# Fitting a helical minibinder to a tick lipocalin

This site on a lipocalin from Rhipicephalinae ticks poses a problem of mixed chemistry. Aromatic and aliphatic side chains lie among charged groups and exposed loop backbone, so a binder has to cover greasy surface without stranding polar atoms away from water. The binder here has 66 residues and faces the site with two helices.

Target sequence: MREKHFFVAAVFATIITTAYCSCSSGCSVYNLYIQDFFNTSEPVWVYNSTATTMQGCKVDVLSGIVGKTISFQRRYIQGNRTVRESLTGLIGTDLDTIYINTGGSSCQKEKLLYFSYDHQCAVLEVTMPNSCRTPHYELRLRNSSVSAPPLYECQQKFISYHGAGHRVYANDCQRILGPGCQQAHPCYNG

Starting binder: MKRELTERERGQVRWTRTEYIASKRELEGARRRAEREDTDSARHTREFAERVFRPAEADYRAALRL

This is the structural model for those sequences.
Amino acid sequence: MREKHFFVAAVFATIITTAYCSCSSGCSVYNLYIQDFFNTSEPVWVYNSTATTMQGCKVDVLSGIVGKTISFQRRYIQGNRTVRESLTGLIGTDLDTIYINTGGSSCQKEKLLYFSYDHQCAVLEVTMPNSCRTPHYELRLRNSSVSAPPLYECQQKFISYHGAGHRVYANDCQRILGPGCQQAHPCYNG
Amino acid sequence: MKRELTERERGQVRWTRTEYIASKRELEGARRRAEREDTDSARHTREFAERVFRPAEADYRAALRL
């Protein structure tokens, strides 16, 4: 009886996994849930960006998720200032897109184009105010992964959309997360 | 040198080369801006570009030794 339960469970698990392969042709939509990308306690850094405007040390920290509404804090360095934003986004019907309400433009959105199986890195298409027709691409990494080169698969996927863009993360970006970065001047120093 | 690189190693050489070239161009542009403008913004931009370039160059040179 014990031996039958063990072998039967293993066989059923294999059969179930094989049966679910039948939806693989349409399951690409299920693999790109922007909620799963945002649903982490880790800071999420932009590692590379194709944007022409320099925003260094760009990082998102989740505040909360309620239904289709995602709230997060965004920080970046622009010029000699640290910018801090409290942002709210609404998940679209396709589930791969978040529409960010900054009060200024209805076209601000972010679309998940690739999400690694280990959730360490992602590629996003980003549409900003003033550039509604000219999106850019971002390679984003979870904080636990930013000290090493991105996973090869994420590198290749990111390059495929526009090229490598520019590296916008450096190791001393970590200081922007510190308690003293509540003010409008650069937070990282030696 | 008879050792053949794996596809992952070849990909790493391509990635680090691309990062090196892009970061070098960014640093050169930031240096030219800092020569034209005596502003904190121009200075901070150049300094950040240098901090990105140094590890990108080091990573590329390390990848060339594979």
């Amino acid at each position: 009886m014990r031996e039958k339960h063990f072998f039967v469970a293993a066989v059923f698990a294999t059969i179930i996994t094989t049966a679910y392969c039948s939806c693989s042709s349409g399951c690409s939509v299920y693999n790109l849930y922007i909620q799963d990308f945002f649903n982490t306690s880790e800071p999420v850094w932009v590692y590379n960006s194709t944007a022409t405007t320099m925003q260094g040390c760009k990082v998102d920290v989740l505040s909360g998720i309620v239904g289709k509404t995602i709230s997060f804090q965004r920080r970046y360095i622009q010029g000699n200032r640290t910018v801090r934003e409290s942002l709210t986004g609404l998940i679209g019907t396709d589930l791969d897109t978040i529409y960010i309400n900054t009060g200024g433009s209805s076209c601000q959105k972010e679309k998940l184009l690739y999400f690694s199986y280990d959730h360490q890195c992602a590629v996003l298409e980003v549409t900003m105010p003033n550039s509604c027709r000219t999106p850019h691409y971002e390679l984003r990494l979870r904080n636990s992964s930013v000290s090493a080169p991105p996973l090869y698969e994420c590198q290749q996927k990111f390059i495929s959309y526009h090229g490598a863009g520019h590296r916008v993360y450096a190791n001393d970006c970590q200081r922007i997360l510190g308690p003293g970065c509540q003010q409008a001047h650069p937070c990282y120093n030696g | 040198m008879k050792r053949e690189l794996t596809e992952r190693e070849r990909g790493q050489v391509r990635w680090t080369r691309t990062e090196y070239i892009a970061s070098k161009r960014e640093l050169e542009g930031a240096r030219r801006r800092a020569e034209r403008e005596d502003t904190d913004s121009a200075r901070h931009t150049r300094e950040f570009a240098e901090r990105v370039f140094r590890p990108a160059e080091a990573d590329y040179r390390a990848a060339l030794r594979l």

Nothing here is measured at the bench: all structures and effects on binding are a model's predictions.

At the start, the binder's first helix sets Trp15 against a largely hydrophobic patch that includes target Leu139, Phe158 and Ile159. Its second helix places Phe48 against target Gly56, Cys57, Val168, Cys173 and Tyr188. Each variant is built from, and compared with, the working design, meaning the best one so far.

## R51Y

What happens when tyrosine replaces Arg51 on the binder's second helix?

Prediction: R51Y is disfavored by the calculation, and arginine stays. Arg51 forms a salt bridge with target Asp172 and a hydrogen bond to target Tyr188. Losing the charge pair is a plausible cost, but the variant has no reliable pose to show what tyrosine does instead.

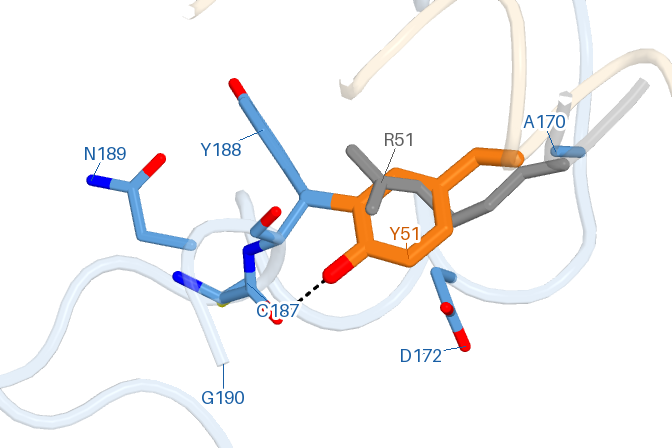
R51Y near target Asp172 and Tyr188, with the old side chain in gray, the new one in orange and target residues in blue. The close-ups each come from a single predicted structure, whose polar contacts are dashed; a bond that most other predictions lack is treated as absent in the text.

## E26I

How does isoleucine compare with Glu26 on the binder's first helix?

Prediction: E26I is predicted to strengthen binding greatly and enters the working design. Glutamate hydrogen-bonds to target His166, whereas isoleucine rests against it, suggesting that nonpolar contact with the ring suits this spot better than a charge does. Binder Ala22 also reaches His166, and binder Glu19 gains a salt bridge with target Arg167.

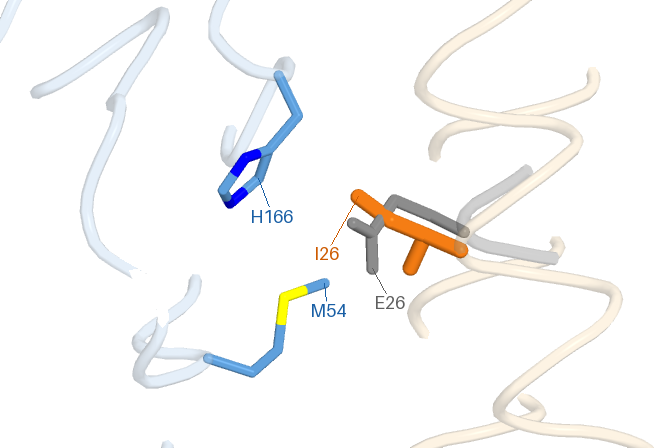
E26I beside target Met54 and His166.

## R51E

What does reversing the charge at binder position 51 do?

Prediction: R51E is computed to be highly unfavorable and is dropped. The modelled placement is too uncertain to give new contacts. Glutamate cannot reproduce arginine's salt bridge with target Asp172, and the two carboxylates would probably repel each other, which could explain why it fares so poorly.

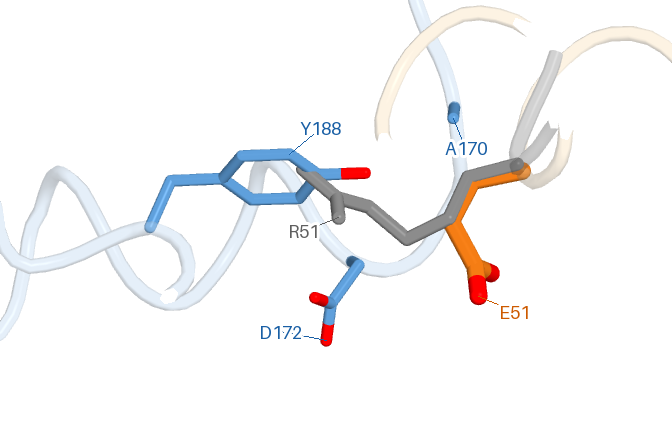
R51E with target Ala170, Asp172 and Tyr188.

## R8A+F48Y

What if binder Arg8 is trimmed to alanine while Phe48 gains a hydroxyl?

Prediction: The calculation strongly disfavors R8A+F48Y, so neither is kept. In the working design, Arg8 on the first helix only grazes target Tyr152 and Glu153, while Phe48 nestles against target Gly56, Cys57, Val168 and Cys173. A hydroxyl may fit badly there, but with paired substitutions and no dependable pose, the cause remains open.

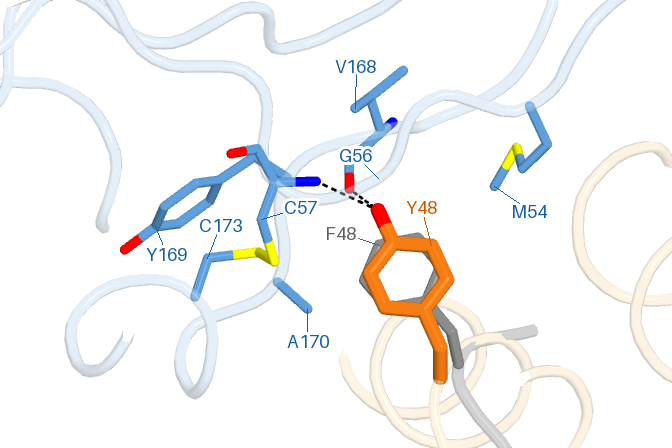
F48Y among target Gly56, Cys57, Val168 and Cys173.

## E19N

How does the first helix fare with asparagine in place of Glu19?

Prediction: E19N is favored by the calculation and carried forward. The shorter, neutral side chain keeps the hydrogen bond to target Asn48 but gives up the contact and salt bridge with target Arg167. One reading is that partly burying a carboxylate here costs more than the salt bridge returns.

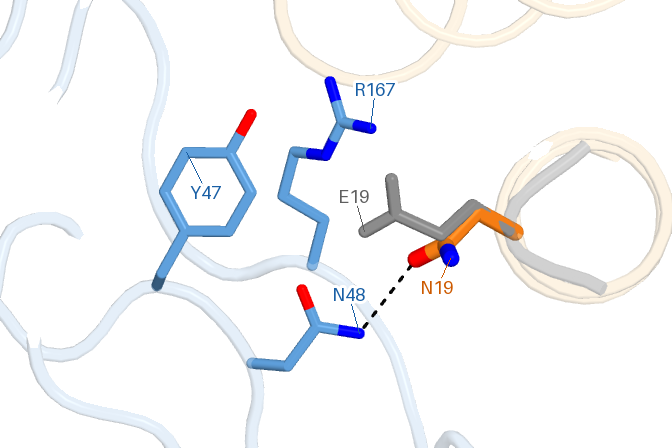
E19N next to target Tyr47, Asn48 and Arg167.

## H44T+F48W

What follows from threonine at position 44 and tryptophan at 48, a turn apart on the binder's second helix?

Prediction: H44T+F48W is predicted to weaken binding sharply, and the working design stands. Position 44 moves from target Asn80 to Gly79. Tryptophan leaves the patch that phenylalanine occupies and meets target Met54 and His166 instead. The whole binder shifts, losing first-helix contacts with target Tyr152, Ala164 and His166. The larger ring may not fit the original site, though its effect cannot be separated from threonine's.

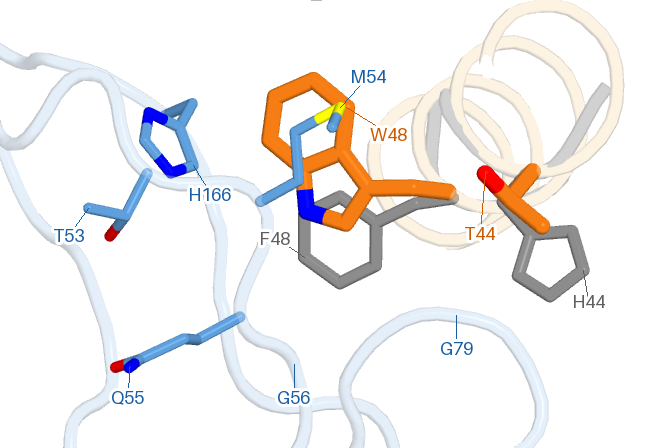
H44T+F48W, with the old binder laid onto the new pose, near target Met54, Gly79 and His166.

## S41D+P55D

What is the effect of replacing both Ser41 and Pro55 with aspartate in the binder's second helix?

Prediction: S41D+P55D is computed to be favorable, and both join the working design. Ser41 hardly reaches the target, but Asp41 lies against target Gly79 and hydrogen-bonds to the backbone of Asn80. Pro55 has no lasting contact, whereas Asp55 meets target Ala170 and Asn171 and bonds to the latter's backbone.

Carboxylates are good partners for exposed backbone NH groups, and removing proline may also steady the helix. Elsewhere, binder Gln12 gains contact with target Pro149, while binder Arg51 loses its hydrogen bond to target Tyr188. Neither substitution can be credited alone.

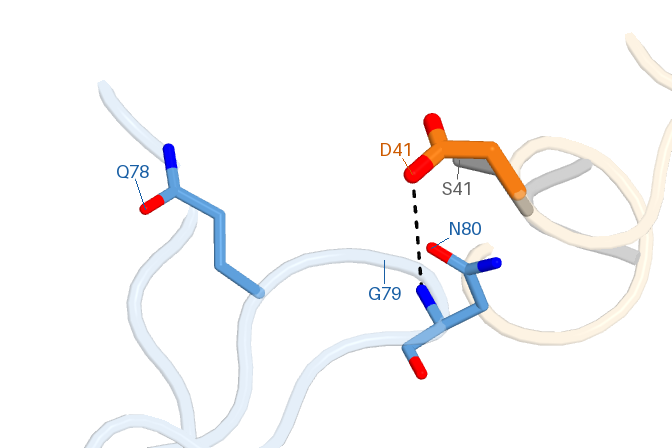
S41D beside target Gln78, Gly79 and Asn80.

## D40E

Does lengthening binder Asp40 to glutamate matter?

Prediction: D40E leaves predicted binding about the same, so aspartate remains. Either acid, at this early position in the second helix, leans on target Asn80. The extra methylene finds no new partner.

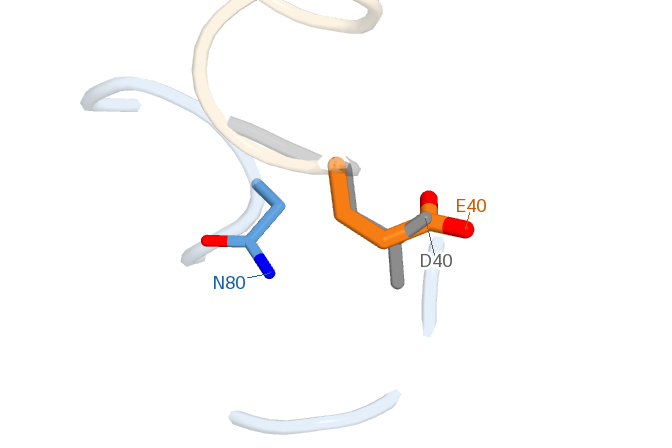
D40E next to target Asn80.

## I26L

How does leucine compare with its isomer at binder position 26?

Prediction: I26L is computed to be roughly neutral, and isoleucine is retained. Leucine preserves the contact with target His166 and adds one with target Met54. Nonpolar character appears to count for more here than where the side chain branches.

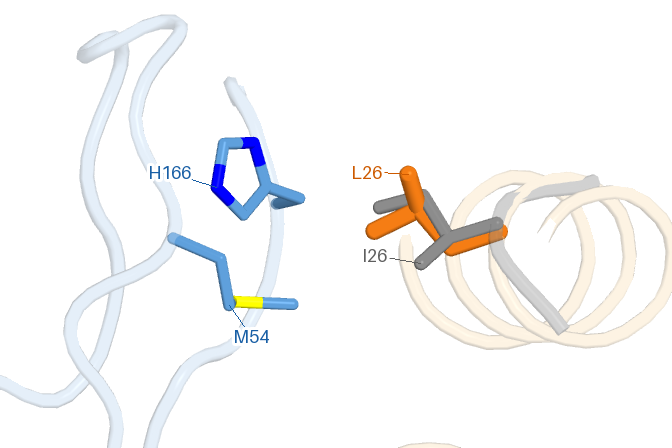
I26L with target Met54 and His166.

## N19F

What happens when an aromatic ring replaces binder Asn19?

Prediction: N19F is heavily disfavored by the calculation and set aside. Phenylalanine touches target Asn48, Ile159, Ala164 and His166, but cannot keep asparagine's hydrogen bond to Asn48. Binder Trp15 meanwhile loses target Asn48 and Leu139 and picks up Tyr152. The ring may be crowding its neighbor and covering polar groups, costs that added contacts apparently fail to repay.

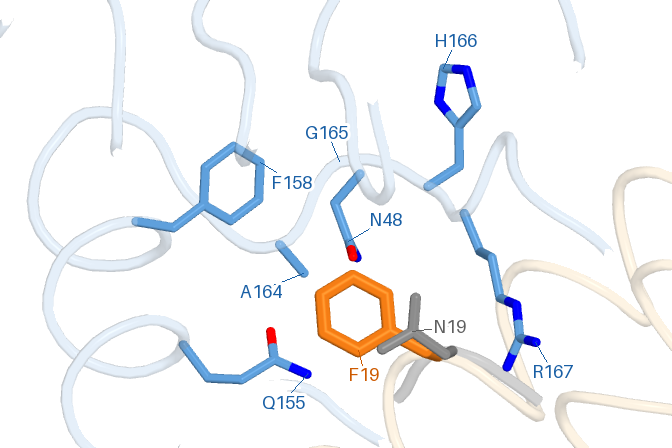
N19F among target Asn48, Phe158, Ala164 and His166.

## E47Q

What does removing the charge of binder Glu47 change?

Prediction: The calculation finds little difference with E47Q, which is not adopted. Acid and amide alike only brush target Tyr188, so this second-helix position seems too peripheral for its charge to matter.

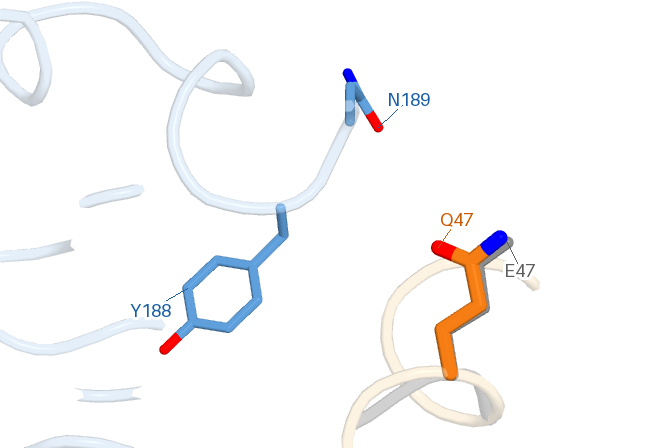
E47Q near target Tyr188 and Asn189.

## N19Q+D38G

What if binder Asn19 becomes glutamine and Asp38, in the loop between the helices, becomes glycine?

Prediction: N19Q+D38G is predicted to bind about as well as the working design, which is unchanged. Glutamine retains the hydrogen bond to target Asn48 and adds others to the backbone of target Ala164 and Arg167. Position 38 has no persistent contact either way, and binder Asp40 loses touch with target Asn80. Gains and losses may cancel, or each may be small.

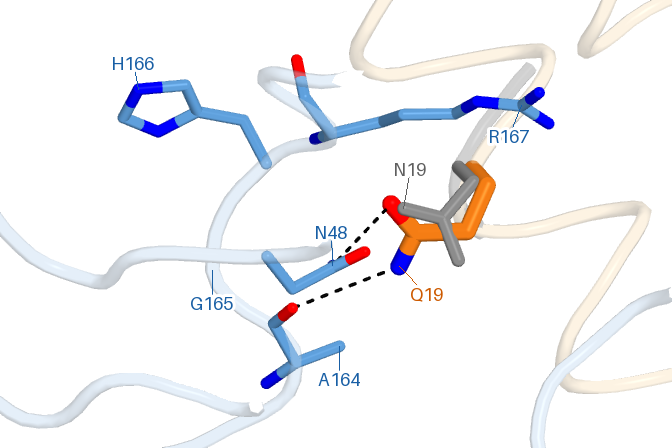
N19Q with target Asn48, Ala164 and Arg167.

## D55N

How does an amide compare with the acid at binder position 55?

Prediction: D55N is neither favored nor disfavored by the calculation, and aspartate stays. Asparagine maintains the contacts with target Ala170 and Asn171, including the backbone hydrogen bond, and adds a bond to the Asn171 side chain. A negative charge therefore seems dispensable here.

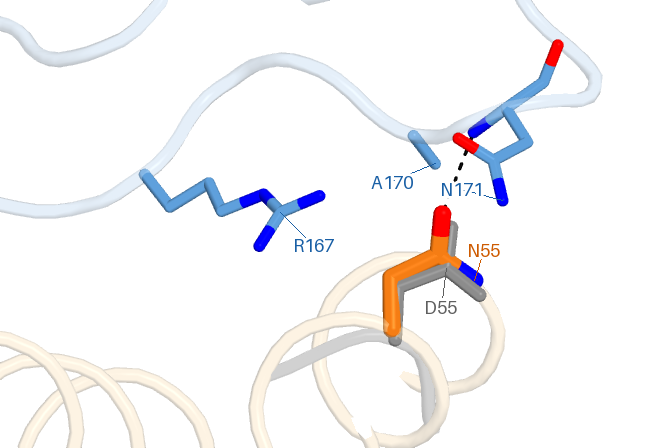
D55N beside target Arg167, Ala170 and Asn171.

## E47V

What does a small hydrophobic residue do in place of binder Glu47?

Prediction: Computed binding is essentially unchanged by E47V, so glutamate is kept. A glancing contact with target Tyr188 gives way to equally faint ones with target Asn189 and Gly190, again suggesting a tolerant position on the rim.

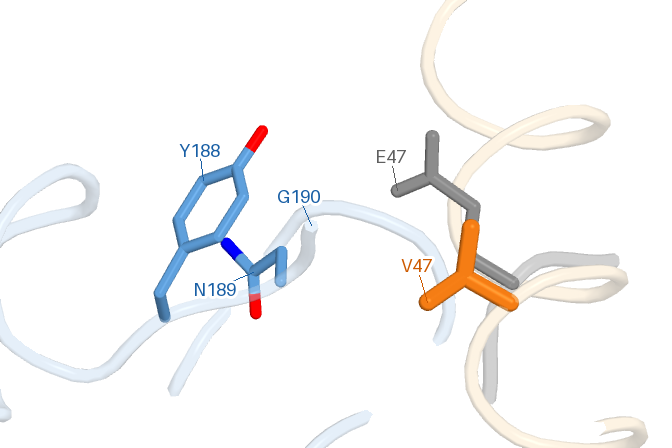
E47V near target Tyr188, Asn189 and Gly190.

## N19S+R51W

What results from pairing serine at binder position 19 with tryptophan at 51?

Prediction: N19S+R51W comes out about level in the calculation and is not carried forward. Serine loses the hydrogen bond to target Asn48 and only skims Arg167. Tryptophan replaces the salt bridge to target Asp172 with a hydrogen bond, and trades contact with target Tyr188 for Cys57. Its indole NH may partly stand in for arginine in a way that tyrosine's differently placed hydroxyl does not, although the pairing obscures each substitution's own effect.

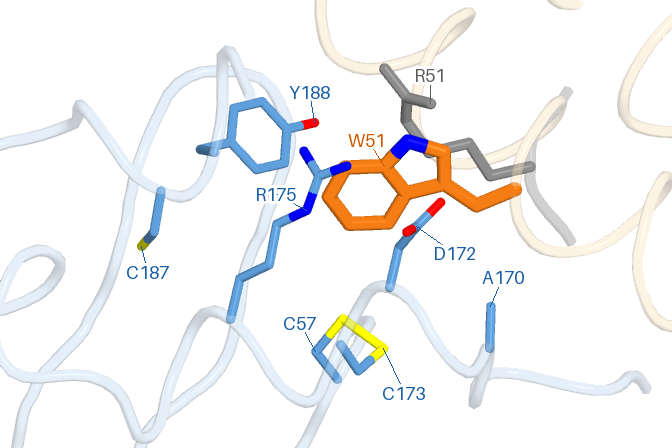
R51W among target Cys57, Asp172 and Tyr188.

## Q12I+R14I

What happens with isoleucine at both positions 12 and 14 of the binder's first helix?

Prediction: Q12I+R14I has no appreciable effect on predicted binding, and the working design stands. Ile12 still touches target Pro149 but lacks glutamine's hydrogen bond to target Gln155. Position 14 goes from a marginal contact with target Tyr152 to none that persists. Neither lost interaction appears essential.

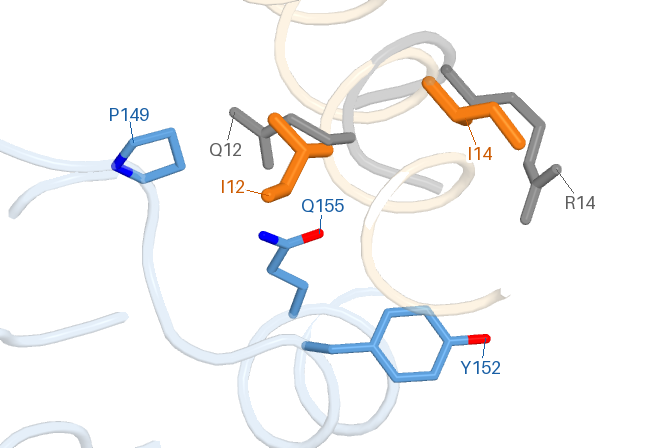
Q12I+R14I near target Pro149, Tyr152 and Gln155.

## E19N+E26I+S41D+P55D

The best design overall carries these four substitutions. It is computed to be far more favorable than the start, and its interface is modelled with confidence.

Final binder: MKRELTERERGQVRWTRTNYIASKRILEGARRRAEREDTDDARHTREFAERVFRDAEADYRAALRL

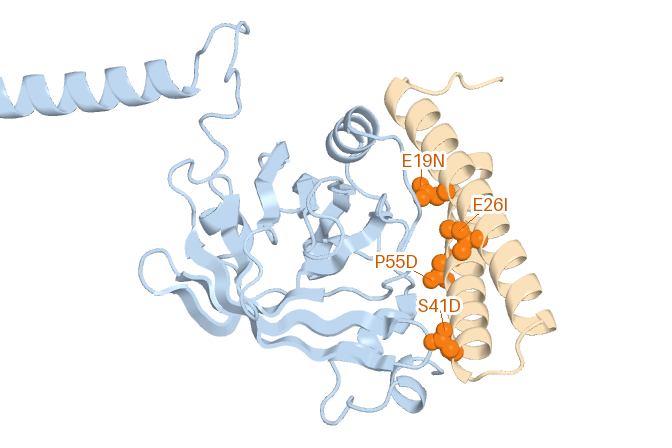
The whole final complex, with the target in pale blue, the binder in pale orange and side chains that differ from the start as orange spheres.

What does this target want from a binder?

The predictions favor an aromatic anchor on each helix. Binder Trp15 covers the patch around target Leu139, Phe158 and Ile159, though it is never varied and its importance is inferred from contacts. Binder Phe48 lies against target Gly56, Cys57, Ile77, Val168 and Cys173. Both variants that enlarge it fare much worse, each alongside another substitution.

Around these anchors, the calculation prefers isoleucine or leucine at binder position 26, against target His166, and a neutral polar residue at 19, near target Asn48. Position 51 does best with a side chain that engages target Asp172, as arginine does. Aspartates at 41 and 55, favored as a pair, bond to the target's loop backbone, and asparagine serves equally at 55. Binder positions 12, 14, 38, 40 and 47 tolerate the changes tried.

The predictions argue against glutamate at binder position 26, glutamate or tyrosine at 51, phenylalanine at 19 and probably extra bulk at 48. They favor matching each side chain to the chemistry it faces over simply adding contacts.